Researcher: Which surface does this nanobody cover on its target, a transcription elongation factor from Nitrososphaerota?

The target sequence: MGRKRRKVIKVTRRKLPKVFSCPQCGMASIRVLINSEEPSKVVCGSCGLTWEKANVSKRKEAIDLYNEFVDEFMSRRG

The starting nanobody: QVQLQESGGGLVQAGGSLRVSCAASGRTASRYVAAWFRQAPGKEREFLAAMDRFGGTEYGDSVRGRFTISRDYAKNSVDLQLDGLRPEDTAVYYCAAGGGFSPSESEEEYYYWGQGTQVTVSS

Modelled complex:
Amino acid sequence: MGRKRRKVIKVTRRKLPKVFSCPQCGMASIRVLINSEEPSKVVCGSCGLTWEKANVSKRKEAIDLYNEFVDEFMSRRG
Amino acid sequence: QVQLQESGGGLVQAGGSLRVSCAASGRTASRYVAAWFRQAPGKEREFLAAMDRFGGTEYGDSVRGRFTISRDYAKNSVDLQLDGLRPEDTAVYYCAAGGGFSPSESEEEYYYWGQGTQVTVSS
Repeated sequence: MGRKRRKVIKVTRRKLPKVFSCPQCGMASIRVLINSEEPSKVVCGSCGLTWEKANVSKRKEAIDLYNEFVDEFMSRRG
Repeated sequence: QVQLQESGGGLVQAGGSLRVSCAASGRTASRYVAAWFRQAPGKEREFLAAMDRFGGTEYGDSVRGRFTISRDYAKNSVDLQLDGLRPEDTAVYYCAAGGGFSPSESEEEYYYWGQGTQVTVSS
């Protein structure tokens, strides 16, 4: 997080908590399931939003896959 | 786990129409991007159409304006209406599904595939 010349009160996510928030409904109900031989999944237990990605390394960390999921969701055609 | 089954293939005269359907079992089609591909003997598999879970669509250039992709929410199916058929449309037609958020022409975005249904267009 960089310093700005004018201070603005903002809410930032500087540290990913142990609980992942859903970009659609806001609930902390995200499950990340990493698989190497089946599609890996990111699923919201509250609203049911589901994303799958094939060919994900078993060494992939949950935070990294979650970030990809969020990026794709935010860039989707609206 | 998603299992896909195509139906509606058959023999049709040039200029005719046919509707192929892709029924999904397990998870609902509303969780996946659905697509149709085809493969004629001796040719590479060709992208035809895709529909995402939000209603966005994409069509291959060779079929734009003749083929229409749609969802039947009651049957949990994704259908492809084939109009203005020509002998060169003869191929095996494949249904596919992937877990992304946008339609894609790329085969690698689709993990689940049906077995295919034959469409034969006679002159």

Modeller: It covers a strand, the neighboring helix and nearby loops. Numbering runs sequentially along each chain, without an antibody scheme. In the binder's CDR3 loop, Phe101 lies against target Leu49, Trp51, Phe69, Glu72, Phe73 and Arg76, while binder Tyr32, Gly99 and Tyr112 hydrogen-bond to target Glu52. All structures and binding outcomes here are predictions, with no measured affinities behind them. Each design is compared with the reference, the best so far, initially the starting nanobody.

Researcher: What happens with binder mutations Phe54 to Asp, Tyr111 to Lys and Tyr112 to Ile?

Modeller: Computed binding goes down sharply. In the reference, Phe54 rests on target Arg76, Tyr111 covers target Pro39 and Ala54, and Tyr112 bonds to target Glu52. The variant has no reliable pose, so its contacts are unknown. Losing the aromatic rings may outweigh any attraction between Asp and the target's arginine.

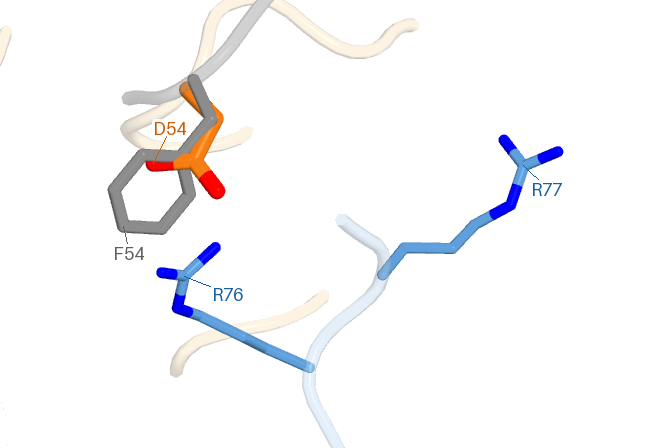
Phe54 to Asp, overlaid on the reference pose, with the old side chain gray, the new one orange, and target Arg76 and Arg77 blue. In every panel, a dashed line is a polar contact in that particular model; the text goes by what most predictions agree on, which may be fewer bonds.

Researcher: And Arg27 to Ile, Arg53 to Asn and Tyr112 to Thr?

Modeller: That design is computed to be strongly unfavorable, and its placement is uncertain. Binder Arg27 has no steady contact to lose, but Arg53 in CDR2 hydrogen-bonds to the backbone of target Thr50. The shorter Asn and Thr may fail to reach target Thr50 and Glu52.

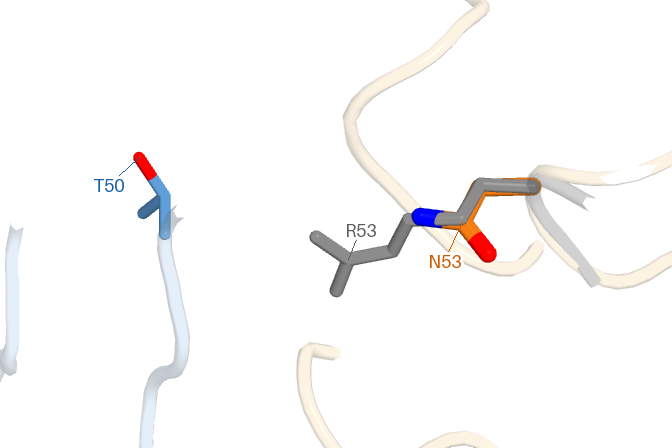
Arg53 to Asn beside target Thr50, overlaid on the reference pose.

Researcher: What about Arg53 to Met, Phe101 to His and Ser102 to Ile?

Modeller: These are expected to reduce affinity greatly, and no dependable pose emerges. Met's side chain cannot donate the bond to target Thr50, and the more polar His probably suits the hydrophobic patch around target Trp51 poorly. Binder Ser102 originally only grazes target Arg76. The individual effects cannot be separated.

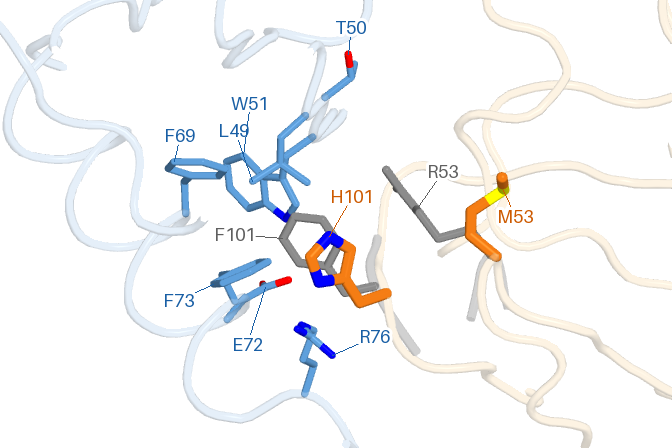
Phe101 to His and Arg53 to Met on the reference pose, near target Thr50, Trp51 and Phe73.

Researcher: How does Tyr111 to Ala fare?

Modeller: Computed binding goes far down, leaving no trustworthy pose. A methyl group replaces the CDR3 ring that covers target Pro39 and Ala54. Since this mutation stands alone, it suggests that broad packing against those loop residues matters.

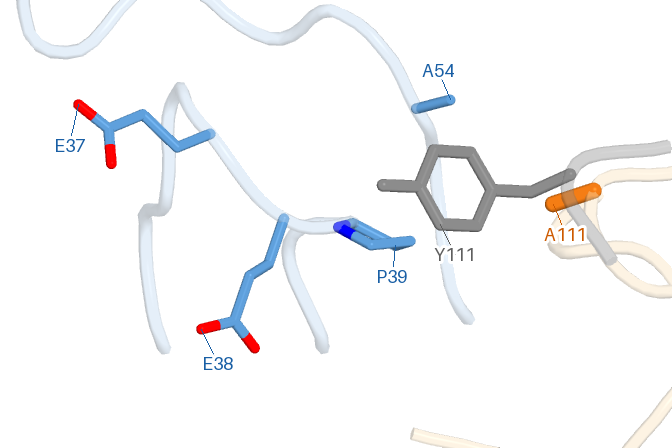
Tyr111 to Ala, with target Glu37, Glu38, Pro39 and Ala54.

Researcher: And Tyr32 to Arg?

Modeller: It is computed to be unfavorable. Tyr32, in CDR1, both leans on target Glu52 and hydrogen-bonds to it. Arg could in principle form a salt bridge, but no convincing pose supports one, so opposite charge seems a poor substitute for the ring and hydroxyl.

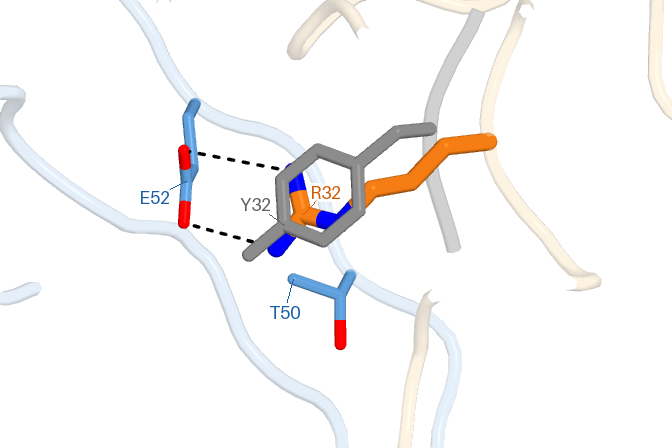
Tyr32 to Arg, with target Thr50 and Glu52.

Researcher: What of Tyr32 to Gly, Phe101 to Leu and Tyr111 to Asp?

Modeller: Together they are expected to reduce affinity severely. They remove rings that meet the target at Glu52, the hydrophobic patch and Pro39. Lost packing is a plausible cause, although the new contacts cannot be resolved.

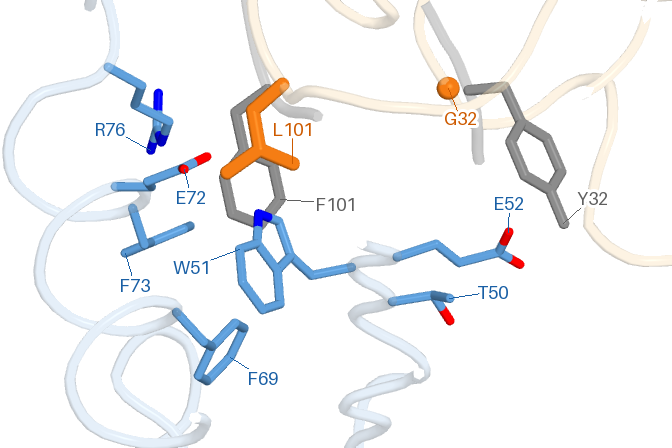
Phe101 to Leu and Tyr32 to Gly on the reference pose, near target Trp51, Glu52 and Phe73.

Researcher: How about Tyr32 to Ala, Ser102 to Arg and Tyr112 to Asp?

Modeller: Computed binding goes down steeply, with no settled pose. Both tyrosines that bond to target Glu52 disappear, and Asp may repel that glutamate. This mixture says little about the Arg introduced near target Arg76.

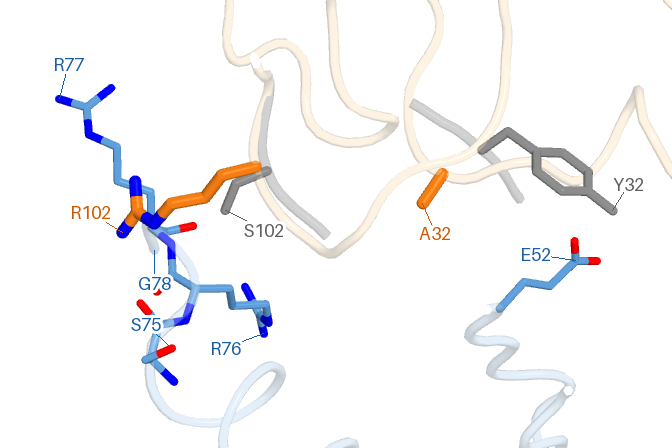
Ser102 to Arg and Tyr32 to Ala on the reference pose, near target Glu52, Ser75 and Arg76.

Researcher: And Arg53 to Asn, Phe101 to Trp and Tyr112 to Leu?

Modeller: The combination is computed to be highly unfavorable and cannot be placed reliably. Trp may be too bulky between the target's strand and helix, but losing the side chains that bond to target Thr50 and Glu52 could equally explain it.

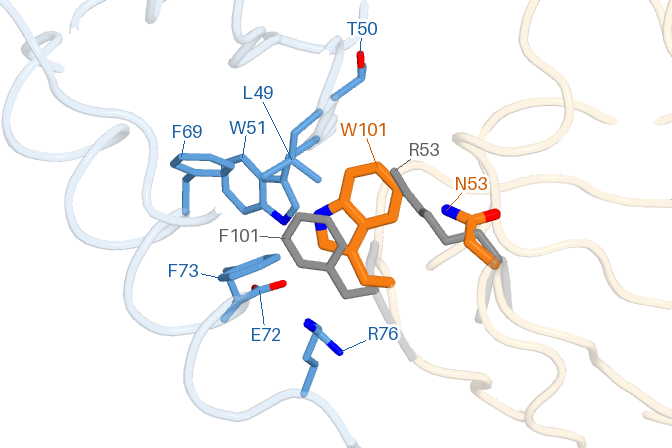
Phe101 to Trp and Arg53 to Asn on the reference pose, near target Thr50, Trp51 and Phe69.

Researcher: What follows from Phe54 to Asp, Gly100 to Trp and Tyr111 to Phe?

Modeller: Computed binding goes down a long way, and the pose is uncertain. Binder Gly100 skims target Trp51 and Glu52, where a large ring may not fit. The binder also loses its ring against target Arg76 and the Tyr111 hydroxyl, so no single cause is established.

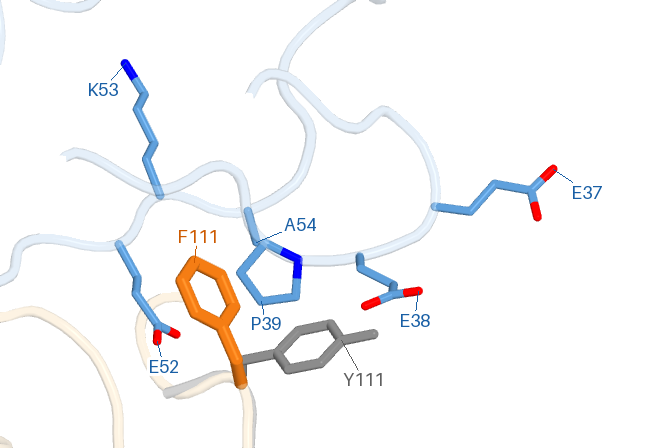
Tyr111 to Phe on the reference pose, near target Pro39, Lys53 and Ala54.

Researcher: And Arg27 to Tyr, Arg53 to Asn and Phe101 to Leu?

Modeller: This design is expected to reduce affinity markedly, with no credible pose. Leu remains hydrophobic but may cover the target patch less fully than a flat ring, while Asn may lose the bond to target Thr50. Binder Arg27 offers no contact to explain anything.

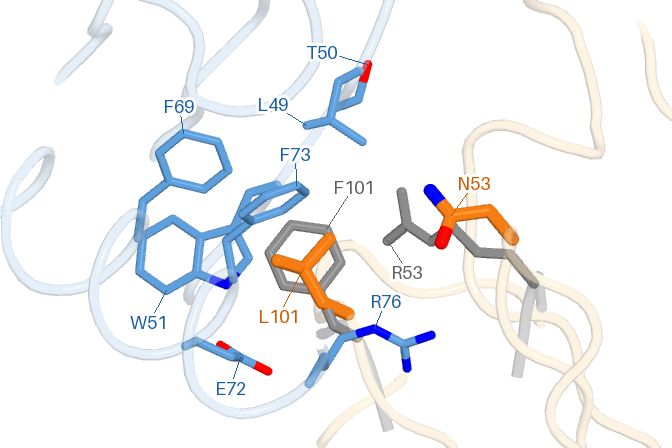
Phe101 to Leu and Arg53 to Asn, with target Leu49, Thr50, Trp51 and Phe73.

Researcher: What about Arg27 to Glu, Gly99 to Arg and Tyr111 to Phe?

Modeller: They are computed to be very unfavorable. Binder Gly99 pairs backbone to backbone with target Glu52, and a long side chain could disturb that close approach. Without a reliable pose or separate mutations, this remains an inference.

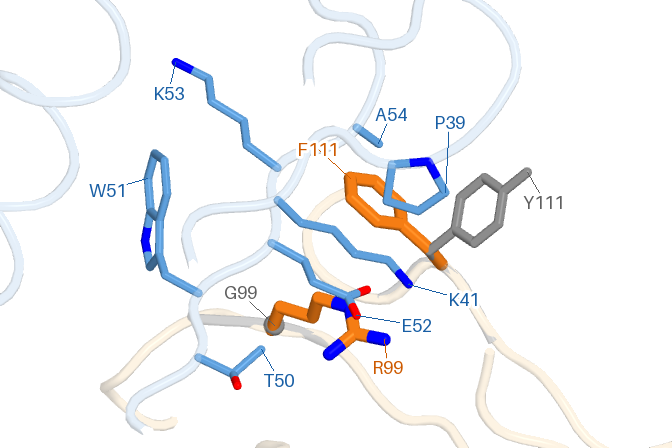
Tyr111 to Phe and Gly99 to Arg on the reference pose, near target Pro39, Glu52 and Ala54.

Researcher: How does Phe54 to Trp fare?

Modeller: Computed binding goes up, and this design becomes the reference. In CDR2, Phe54 rests only on target Arg76, whereas Trp keeps that contact and also reaches target Leu49 and Phe73. The larger ring probably buries more of the hydrophobic patch.

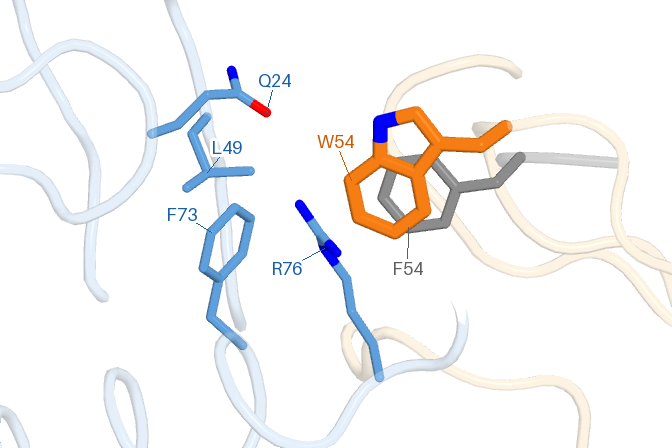
Phe54 to Trp, with target Gln24, Leu49, Phe73 and Arg76.

Researcher: With Trp54 carried forward, what does Ser102 to Arg do?

Modeller: Computed binding stays about level. Arg lies against target Arg76, which Ser only brushes, but the like charges may offset the added packing. The reference keeps Ser102.

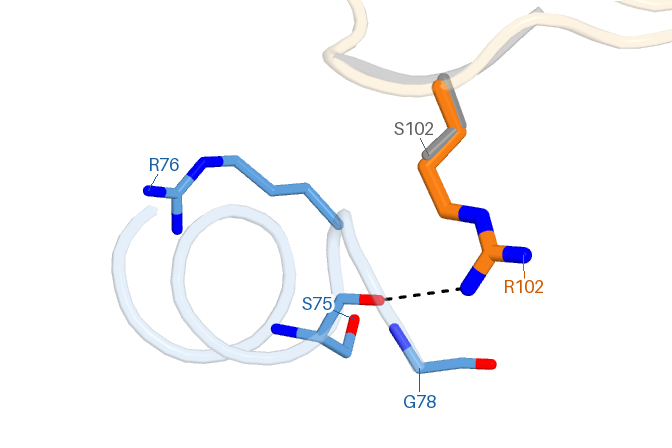
Ser102 to Arg, with target Ser75, Arg76 and Gly78.

Researcher: And Arg31 to Asn, Phe101 to Leu and Tyr111 to Gln?

Modeller: These are expected to reduce affinity greatly, and the pose becomes unreliable. Binder Arg31 hardly meets target Thr50, so the likelier cause is losing the rings on the target's hydrophobic patch and Pro39, even with Trp54 present.

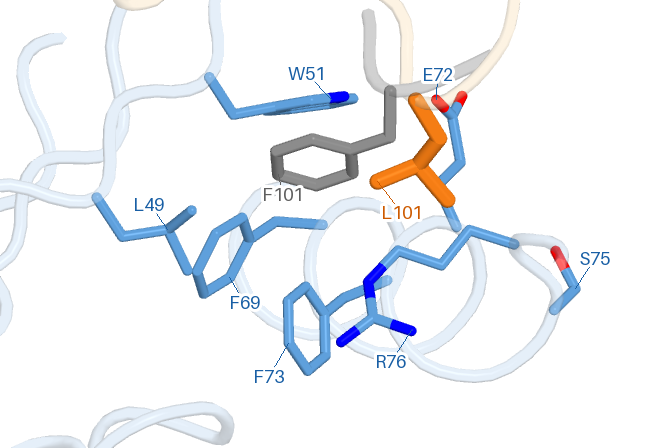
Phe101 to Leu on the reference pose, near target Leu49, Trp51, Phe69 and Phe73.

Researcher: What about Arg31 to Ser?

Modeller: It is computed to be roughly neutral, so the reference stands. Either residue at this CDR1 position only grazes target Thr50, suggesting that Arg's length and charge contribute little.

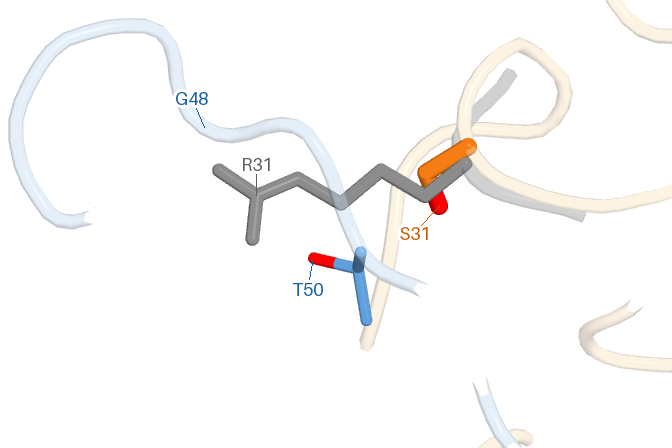
Arg31 to Ser, with target Gly48 and Thr50.

Researcher: And Ala34 to Met, Ser102 to Arg and Glu109 to Asp?

Modeller: This design is expected to enhance affinity and becomes the reference, with all three mutations kept. Where Ser102 brushes target Arg76, Arg lies against it and hydrogen-bonds to the backbone of target Ser75, at the helix end. Binder Tyr32 also gains packing against target Thr50, and Trp54 a hydrogen bond to target Gln24. Binder positions 34 and 109 have no steady target contact before or after. Because Arg102 alone changes little, one or both may help position the loops, though the contacts do not show how.

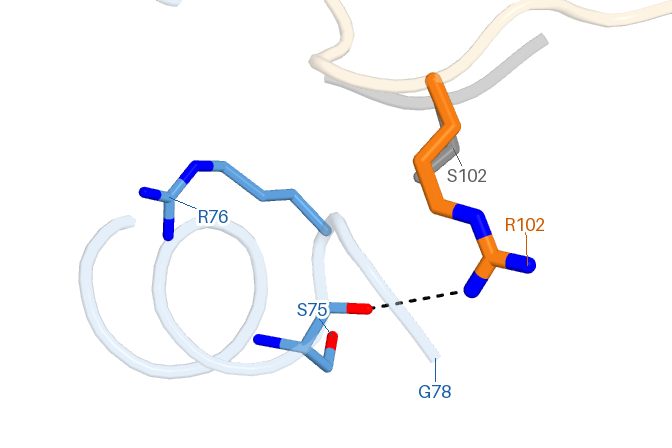
Ser102 to Arg beside target Ser75, Arg76 and Gly78.

Researcher: What does Gly100 to Glu do?

Modeller: Computed binding goes down heavily, with no secure pose, so Gly stays. It touches target Trp51 and Glu52 only lightly, but sits between binder Gly99 and Phe101. Together with the earlier design containing Trp100, this suggests the loop needs glycine's small size or backbone freedom.

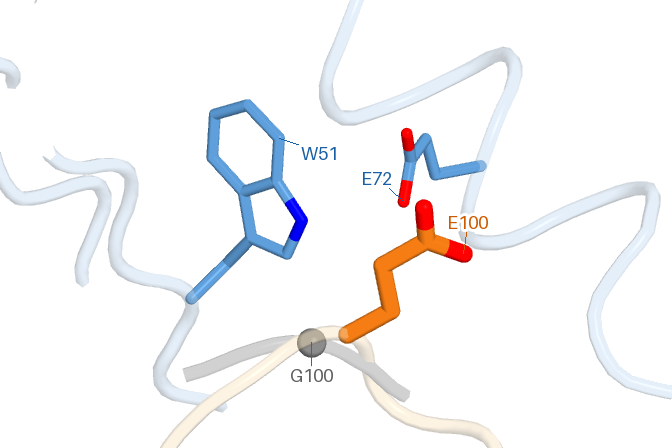
Gly100 to Glu on the reference pose, near target Trp51 and Glu72.

Researcher: Which design is best overall?

Modeller: The one carrying Ala34 to Met, Phe54 to Trp, Ser102 to Arg and Glu109 to Asp. Its computed binding is far above the starting nanobody's, and its interface is confidently predicted.

Its sequence: QVQLQESGGGLVQAGGSLRVSCAASGRTASRYVMAWFRQAPGKEREFLAAMDRWGGTEYGDSVRGRFTISRDYAKNSVDLQLDGLRPEDTAVYYCAAGGGFRPSESEEDYYYWGQGTQVTVSS

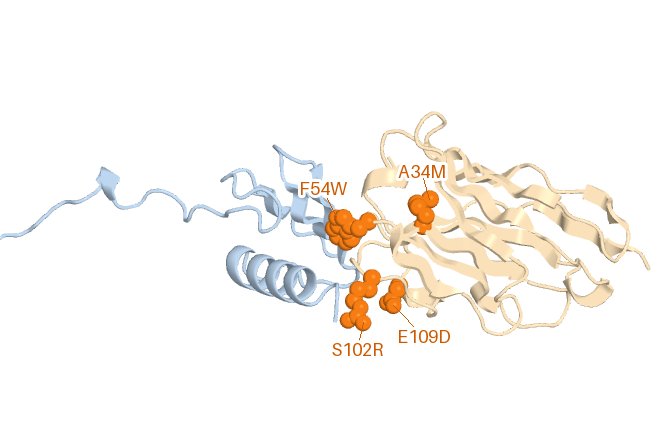
The whole final complex, with the target pale blue, the binder pale orange and side chains that differ from the start as orange spheres.

Researcher: What does this target want from a binder?

Modeller: The predictions favor aromatic cover of the hydrophobic patch between strand and helix, with binder Phe101 against target Leu49, Trp51, Phe69 and Phe73, and the larger Trp54 spanning target Leu49, Phe73 and Arg76. They also favor Tyr111, which in the final design lies along target Pro39 and Glu52 through Ala54, bonding to the Ala54 backbone.

Along the strand, they favor hydrogen bonds from binder Tyr32, Tyr112 and the Gly99 backbone to target Glu52, and from a long donor, Arg53, to the backbone of target Thr50. Arg102 is favored in company with Met34 and Asp109, while binder position 31 tolerates Ser.

Single mutations argue against trimming Tyr111 to Ala, trading Tyr32 for Arg or putting Glu in place of Gly100. Replacing binder Arg53, Gly99, Phe101 or Tyr112 also looks risky, though that evidence comes only from combined mutations. Overall, the predictions favor keeping these rings and glycines while extending contact at their edges.